# Side-chain swaps in a nanobody against a DUF6894 family protein

The binder covers a surface made of one helix face, neighboring strands and loops rich in acidic residues. This surface belongs to a DUF6894 family protein from Lichenihabitans sp. Uapishka_5, and the sequence used may be a single domain of it. All structures and binding effects here are computed, not measured.

Target: MPFLFIHLRDSEYCARDEGAEFDTPEAALAFGVKGAVALASEEIGKGHQGTAIVVNIEQEDGTRLLTSAVAVSVSPLMAVESYDIILQ

Starting nanobody: QVQLQESGGGSVQAGGSLRLSCVASGSIRRPLRMDWYRQAPGKQRELVAGIHSDDSTIYGDFVKGRFTISRDNAKNTVYLQMDSLKPEDTAVYYCAALGFTRGLRLVRYWGHGTQVTVSS

Folding the sequences together gives this model.
Amino acid sequence: MPFLFIHLRDSEYCARDEGAEFDTPEAALAFGVKGAVALASEEIGKGHQGTAIVVNIEQEDGTRLLTSAVAVSVSPLMAVESYDIILQ
Amino acid sequence: QVQLQESGGGSVQAGGSLRLSCVASGSIRRPLRMDWYRQAPGKQRELVAGIHSDDSTIYGDFVKGRFTISRDNAKNTVYLQMDSLKPEDTAVYYCAALGFTRGLRLVRYWGHGTQVTVSS
Repeated sequence: MPFLFIHLRDSEYCARDEGAEFDTPEAALAFGVKGAVALASEEIGKGHQGTAIVVNIEQEDGTRLLTSAVAVSVSPLMAVESYDIILQ
Repeated sequence: QVQLQESGGGSVQAGGSLRLSCVASGSIRRPLRMDWYRQAPGKQRELVAGIHSDDSTIYGDFVKGRFTISRDNAKNTVYLQMDSLKPEDTAVYYCAALGFTRGLRLVRYWGHGTQVTVSS
């Protein structure tokens, strides 16, 4: 079972992670994409209009196996009335 | 912080079965995968099984169909059913949660471990 590294990167961060076991590089990519979607959604929820996260799957020696990107944006098409509360 | 507590370890004779449980608690983002690892004395910690948030699973090669990972989301609990146990399965078994931090890093959070002993 391959031990693979999932590097998520935006304009500010590129850090070595500790890696994990995955059945295939494609499974690692799907895992990384799910993580990137969740992180991008949190940034949008903070009022950011957009974010992009690059997902790279690498072997321990740094060989890049797969790459993808997640981009999320919110575009205002119509003025939005102010509302007080979103119930939980 | 996720807190993980394993239970269900113990002693059993070869050919026997055990069911491990891992209860997750804490106020934190849900992990993308929950894993069971094991570590025998003098050996490296190795993946036994993992279950993704969509219920797809992975297994270490040595498992060979003997172990089954499952989850009960209502109880925030992950299980490891271990059948056809062998003396070489003797180890401390750890629950782990795998996910990304806000710093975009893949990290694992570890439980305290539960001892499994399989005697001949």

Numbering runs sequentially along each chain and follows no antibody scheme. Every swap is in the binder, whose binding loops are CDR1, CDR2 and CDR3. Each trial modifies the running best and is compared with it.

## Trial 1: arginine 108 to alanine

Arg108, in CDR3, hydrogen-bonds to the backbone of target Gly19. The swap is predicted to be unfavorable and is dropped. The variant cannot be placed on the target with confidence. Alanine's side chain cannot donate a hydrogen bond, so an anchor is probably lost.

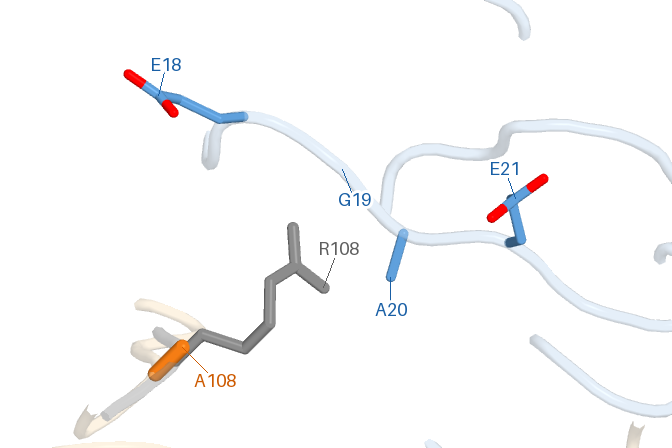
Arginine 108 to alanine near target Gly19 and Glu21, with the old side chain gray, the new one orange and target residues blue. In every panel, a dashed line is a polar contact in that particular model; a bond that most other predictions lack is treated as absent in the text.

## Trial 2: arginine 33 to alanine

Arg33, in CDR1, hydrogen-bonds to the backbone of target Glu21 and lies against target Phe31. Predicted binding is far weaker than for the running best, and the swap is dropped. No reliable binding arrangement emerges. Alanine likely lacks the reach and polarity to link the target's loop and helix.

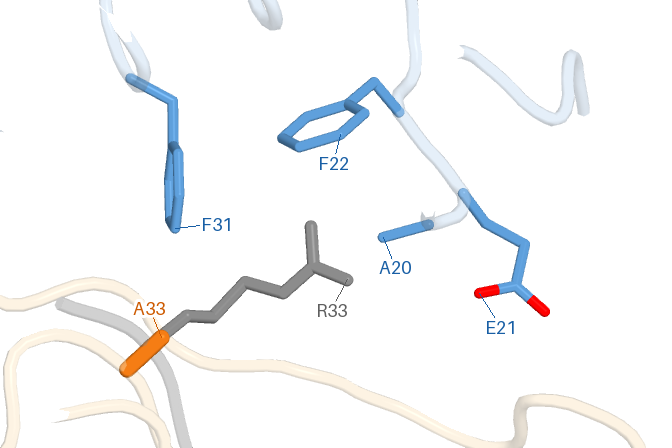
Arginine 33 to alanine, laid onto the earlier design's pose, near target Glu21 and Phe31.

## Trial 3: leucine 32 to asparagine

Leu32, in CDR1, rests against target Phe31. The swap appears beneficial to predicted binding and is carried forward. Asn32 only grazes that ring, but binder Arg30 gains contact with target Ala38 and Leu39 and a salt bridge to Glu42. A polar residue may let CDR1 settle better along the helix.

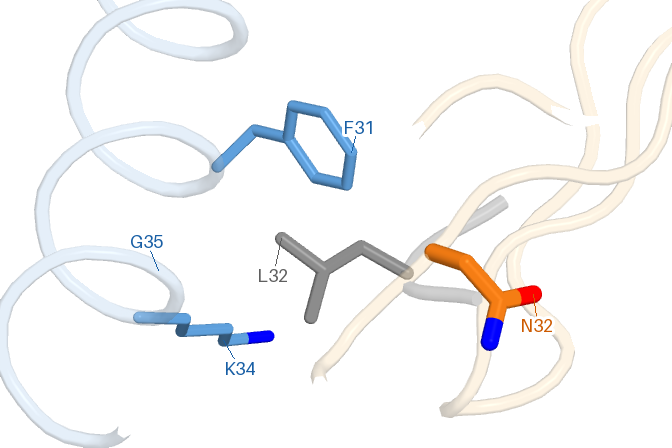
Leucine 32 to asparagine near target Phe31, Lys34 and Gly35.

## Trial 4: phenylalanine 100 to lysine

Phe100, in CDR3, sits among target Ile6, Leu8, Phe31, Gly32 and Gly35. The variant shows sharply reduced predicted binding and is discarded. Its position on the target is uncertain. Burying a charge in this nonpolar patch between strand and helix is probably costly.

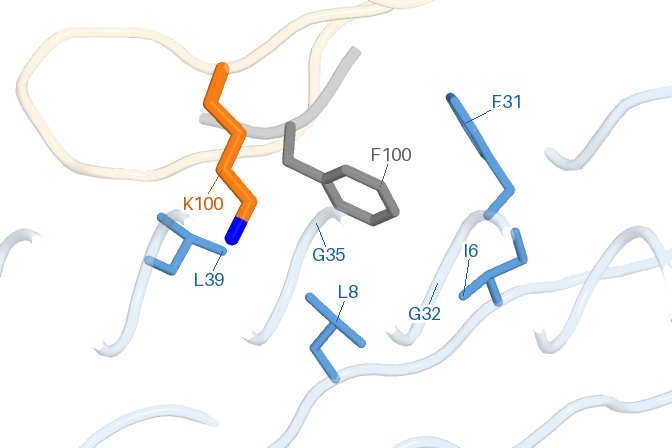
Phenylalanine 100 to lysine, laid onto the earlier design's pose, near target Ile6, Leu8 and Phe31.

## Trial 5: leucine 98 to tyrosine

Leu98, in CDR3, contacts target Ala20 and Phe31. The variant is predicted to be a better binder and becomes the running best. Tyr98 keeps those contacts, reaches target Phe22 and hydrogen-bonds to Asp17. A ring tipped with a hydroxyl plausibly suits this aromatic site with an acidic edge. Nearby packing shifts, with binder Phe100 trading target Ile6 for Leu39.

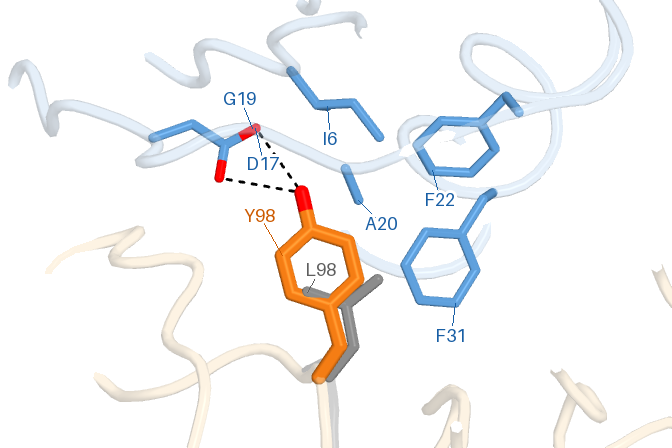
Leucine 98 to tyrosine near target Asp17, Ala20, Phe22 and Phe31.

## Trial 6: serine 53 to aspartate and glycine 103 to threonine

Ser53, in CDR2, has no consistent partner on the target, while Gly103, in CDR3, brushes target Tyr13 and Ala15. The modelled grip is tighter than before, and both swaps are kept. Asp53 also lacks a consistent partner, Thr103 rests against target Tyr13, and binder Arg29 gains target Leu39. The added packing may help, but neither swap is tested alone.

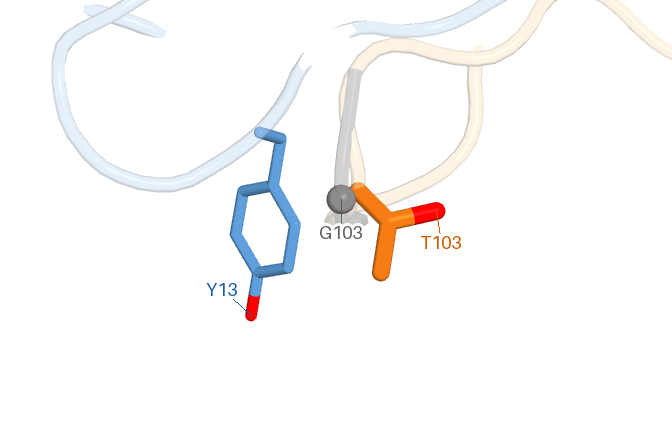
Glycine 103 to threonine near target Tyr13.

## Trial 7: asparagine 32 to phenylalanine

Asn32 makes only marginal contact with target Phe31. The swap is computed to be strongly unfavorable and is dropped. Phe32 engages that ring no better, and binder Tyr98 loses target Asp17 and Phe22. Together with the leucine result, this suggests that hydrophobic bulk here disturbs how the loops sit.

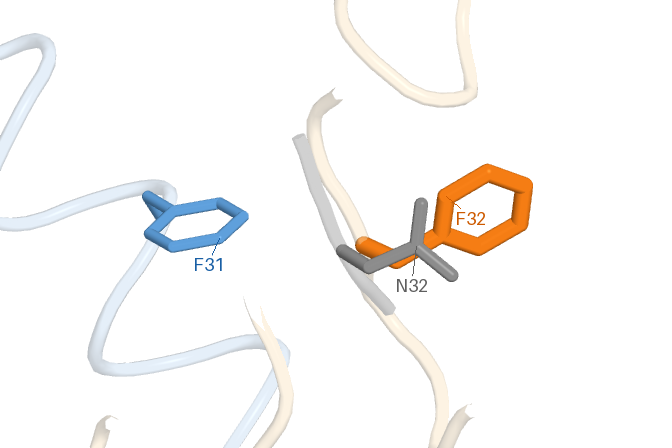
Asparagine 32 to phenylalanine near target Phe31.

## Trial 8: tyrosine 59 to proline

Tyr59, in CDR2, grazes target Met1. Predicted binding is weaker, so the running best stands. Pro59 brushes target Met1 and Asp23, while binder Tyr98 loses target Phe31 and binder Leu104 loses target Ile53. Proline may distort the backbone, with effects reaching CDR3.

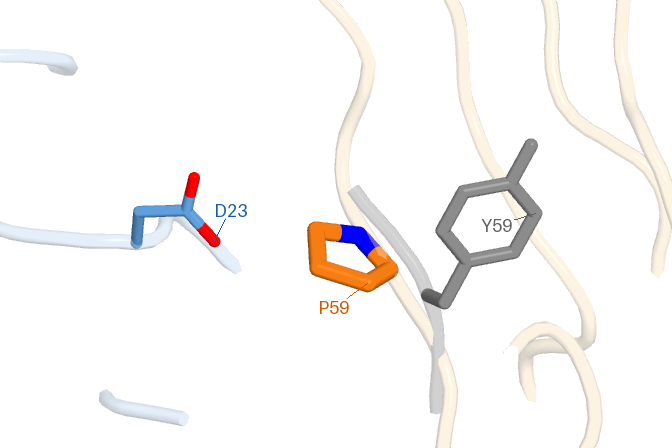
Tyrosine 59 to proline near target Asp23.

## Trial 9: asparagine 32 to phenylalanine and valine 107 to isoleucine

Asn32 skims target Phe31, and Val107, in CDR3, makes no regular contact. The pair appears highly detrimental to predicted binding and is discarded. Ile107 finds no regular partner either. Phe32 now covers target Phe31, Lys34, Gly35 and Ala38, but binder Pro31 loses target Phe31 and Lys34, suggesting that the ring displaces its neighbor.

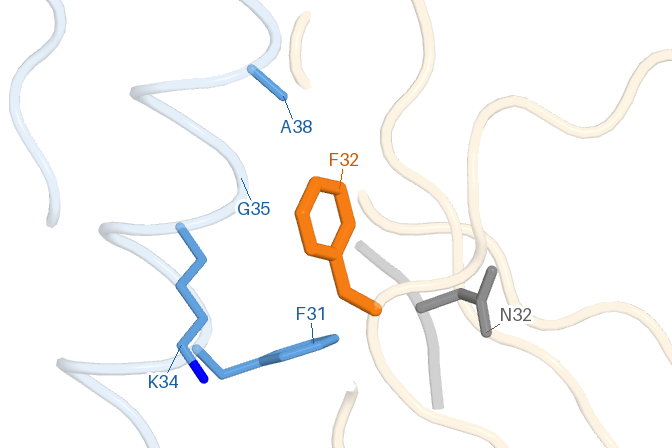
Asparagine 32 to phenylalanine near target Phe31, Lys34, Gly35 and Ala38.

## Trial 10: tyrosine 98 to methionine

Tyr98 hydrogen-bonds to target Asp17 and contacts Ala20, Phe22 and Phe31. The variant shows greatly reduced predicted binding and is dropped. Met98 retains only target Ala20 and Phe31, and binder Pro31 loses helix contacts. Giving up the ring and hydroxyl without compensation likely accounts for the decline.

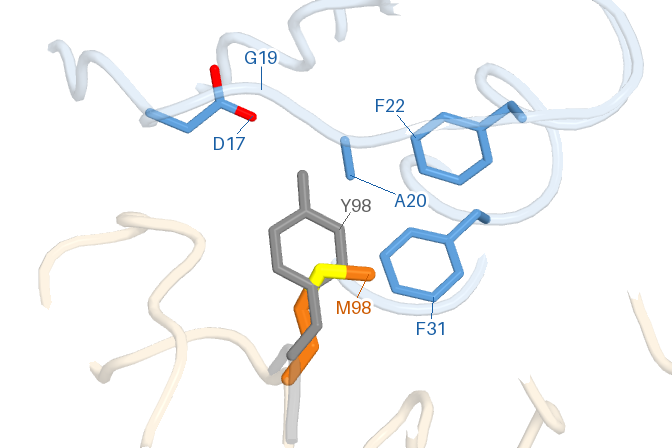
Tyrosine 98 to methionine near target Asp17, Ala20, Phe22 and Phe31.

## Trial 11: threonine 101 to alanine

Thr101, in CDR3, lightly touches target Leu39. The variant is predicted to be a worse binder and is not kept. Ala101 touches it just as lightly, though binder Arg29 loses its contact with the same residue. The swapped residue's own contacts do not explain the result.

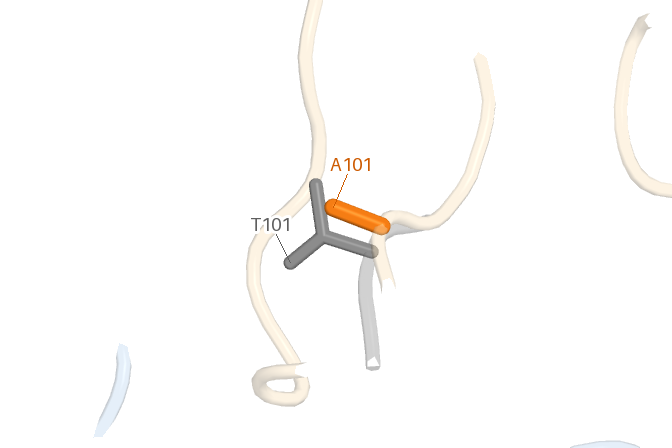
Threonine 101 to alanine, with no target residue close enough to be drawn.

## Trial 12: tyrosine 98 to isoleucine and leucine 106 to lysine

Tyr98 links target Asp17, Ala20, Phe22 and Phe31, while Leu106, also in CDR3, lies against target Ile6 and Asp17. The modelled grip is about as tight as before, so the running best stays. Ile98 keeps only target Phe31, and binder Arg108 loses its hydrogen bond. Lys106 preserves leucine's contacts and adds a salt bridge to target Asp17. This may offset the losses, although the two effects cannot be separated.

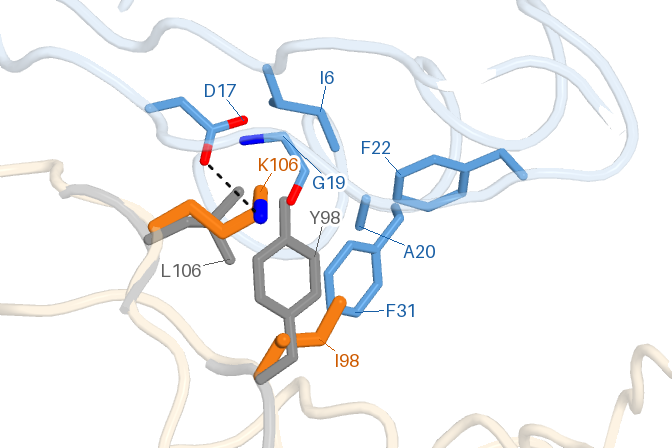
Leucine 106 to lysine and tyrosine 98 to isoleucine near target Ile6, Asp17, Phe22 and Phe31.

## Trial 13: phenylalanine 100 to tyrosine

Phe100 nestles among target Leu8, Phe31, Gly35 and Leu39. The swap is predicted to be unfavorable and is dropped. Tyr100 has the same neighbors, but its hydroxyl gains no hydrogen bond to the target. An unsatisfied polar group in this nonpolar patch is the likely cost.

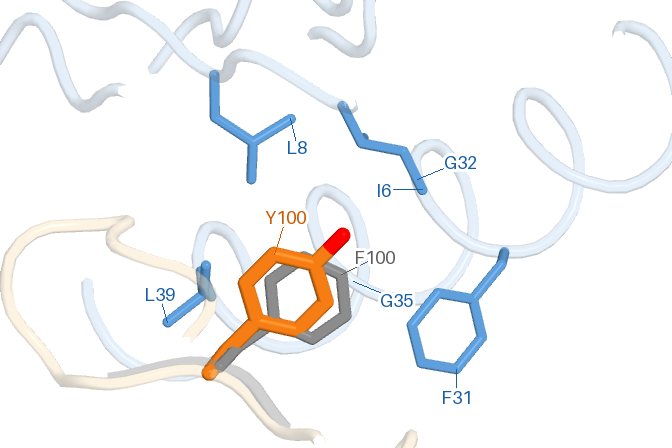
Phenylalanine 100 to tyrosine near target Leu8, Phe31, Gly35 and Leu39.

## Trial 14: proline 31 to isoleucine

Pro31, in CDR1, lies against target Phe31, Lys34 and Gly35. Predicted binding is much weaker than for the running best, and the swap is discarded. Ile31 holds no lasting contact, and binder Tyr98 loses target Asp17 and Phe22. Proline's compact, rigid ring probably both fits the helix face and shapes CDR1.

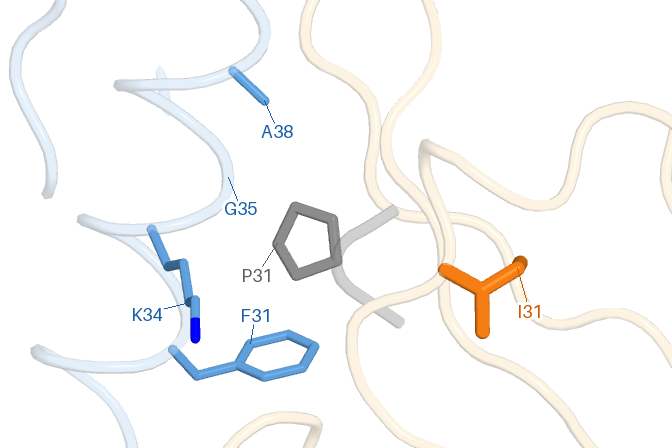
Proline 31 to isoleucine near target Phe31, Lys34, Gly35 and Ala38.

## Trial 15: phenylalanine 100 to isoleucine

Phe100 contacts target Leu8, Phe31, Gly35 and Leu39. The swap appears very detrimental to predicted binding and is dropped. Ile100 keeps the other contacts but misses target Phe31. Hydrophobicity alone seems insufficient, and the site probably needs the reach of a flat aromatic ring.

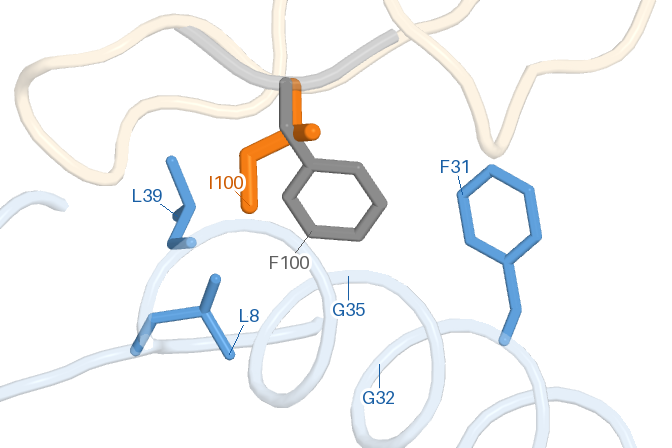
Phenylalanine 100 to isoleucine near target Leu8, Phe31, Gly35 and Leu39.

## Trial 16: leucine 106 to alanine

Leu106 rests against target Ile6 and Asp17. The variant shows markedly reduced predicted binding and is not kept. Ala106 reaches only Asp17, and binder Phe100 trades target Leu39 for Ile6. Since lysine also reaches Ile6, side-chain length seems to matter here.

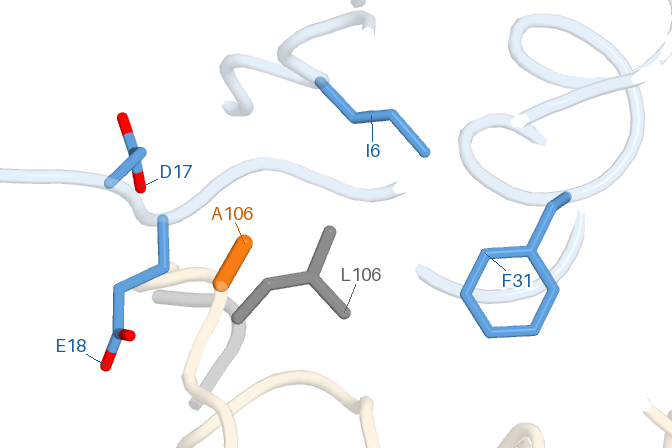
Leucine 106 to alanine near target Ile6 and Asp17.

## Trial 17: asparagine 32 to phenylalanine and tyrosine 59 to proline

Asn32 grazes target Phe31, and Tyr59 grazes target Met1. The variant is predicted to be a far worse binder and is discarded. Phe32 spreads over the helix as binder Pro31 loses contacts there, and Pro59 brushes target Met1 and Asp23. Each swap is unfavorable alone in the predictions, and neither appears to rescue the other.

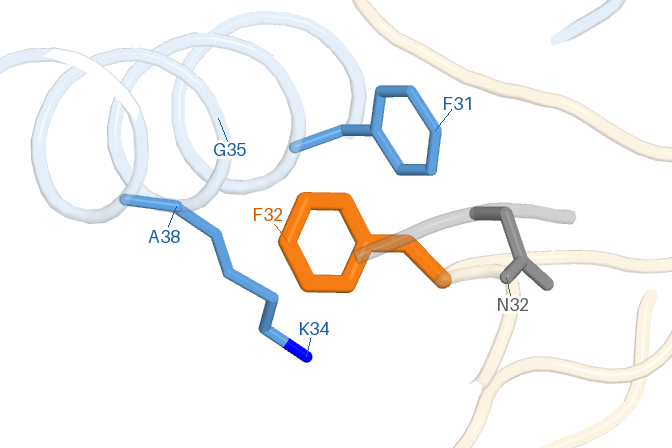
Asparagine 32 to phenylalanine near target Phe31, Lys34, Gly35 and Ala38.

## Trial 18: tyrosine 59 to proline and glycine 99 to arginine

Tyr59 skims target Met1, and Gly99, in CDR3, has no consistent partner. The modelled grip is much looser than before, and both swaps are dropped. Pro59 brushes target Met1 and Asp23, Arg99 makes no lasting contact, and binder Pro31 loses helix contacts. The decline exceeds that for Pro59 alone, so arginine may crowd or reshape CDR3.

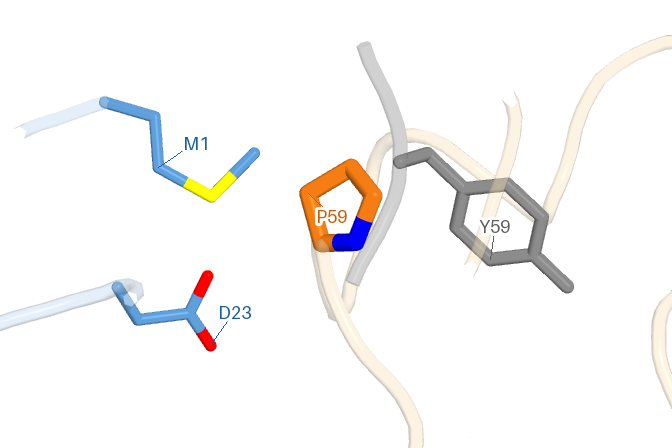
Tyrosine 59 to proline near target Met1 and Asp23.

## The final design

The best design overall comes from trial 6 and carries Asn32, Asp53, Tyr98 and Thr103. It is predicted to bind far better than the start, and its interface is modelled with confidence.

Final nanobody: QVQLQESGGGSVQAGGSLRLSCVASGSIRRPNRMDWYRQAPGKQRELVAGIHDDDSTIYGDFVKGRFTISRDNAKNTVYLQMDSLKPEDTAVYYCAAYGFTRTLRLVRYWGHGTQVTVSS

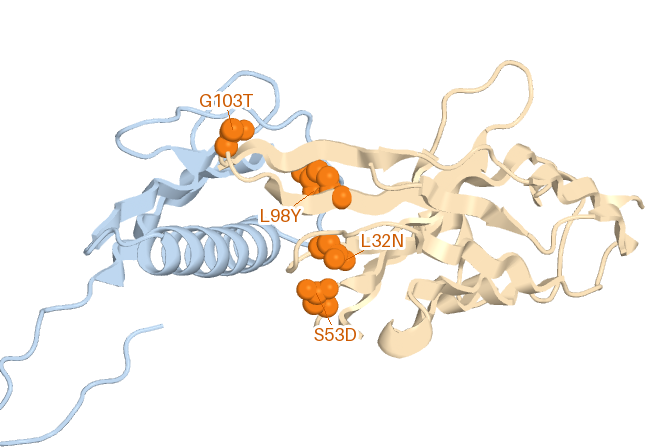
The whole final complex, with the target pale blue, the binder pale orange and side chains that differ from the start as orange spheres.

## What this target wants from a binder

The predictions favor nonpolar packing around target Phe31, bordered by polar anchors. Binder position 100 does best with phenylalanine, position 31 with proline, and position 106 with a side chain long enough to reach target Ile6. Tyrosine is favored at 98, where it engages target Asp17, although isoleucine with Lys106 is predicted to do about as well. Binder Arg33 and Arg108 are worth keeping for their hydrogen bonds to the target's loop backbone, as is Thr101 for less clear reasons. Asparagine suits position 32, and Asp53 and Thr103 are supported only as a pair.

The predictions disfavor hydrophobic bulk at binder position 32, proline at 59, methionine at 98, a charged, hydroxyl-bearing or branched replacement at 100, and alanine at 33, 101, 106 or 108. They also suggest that new contacts are worth little when they displace a neighbor's existing ones.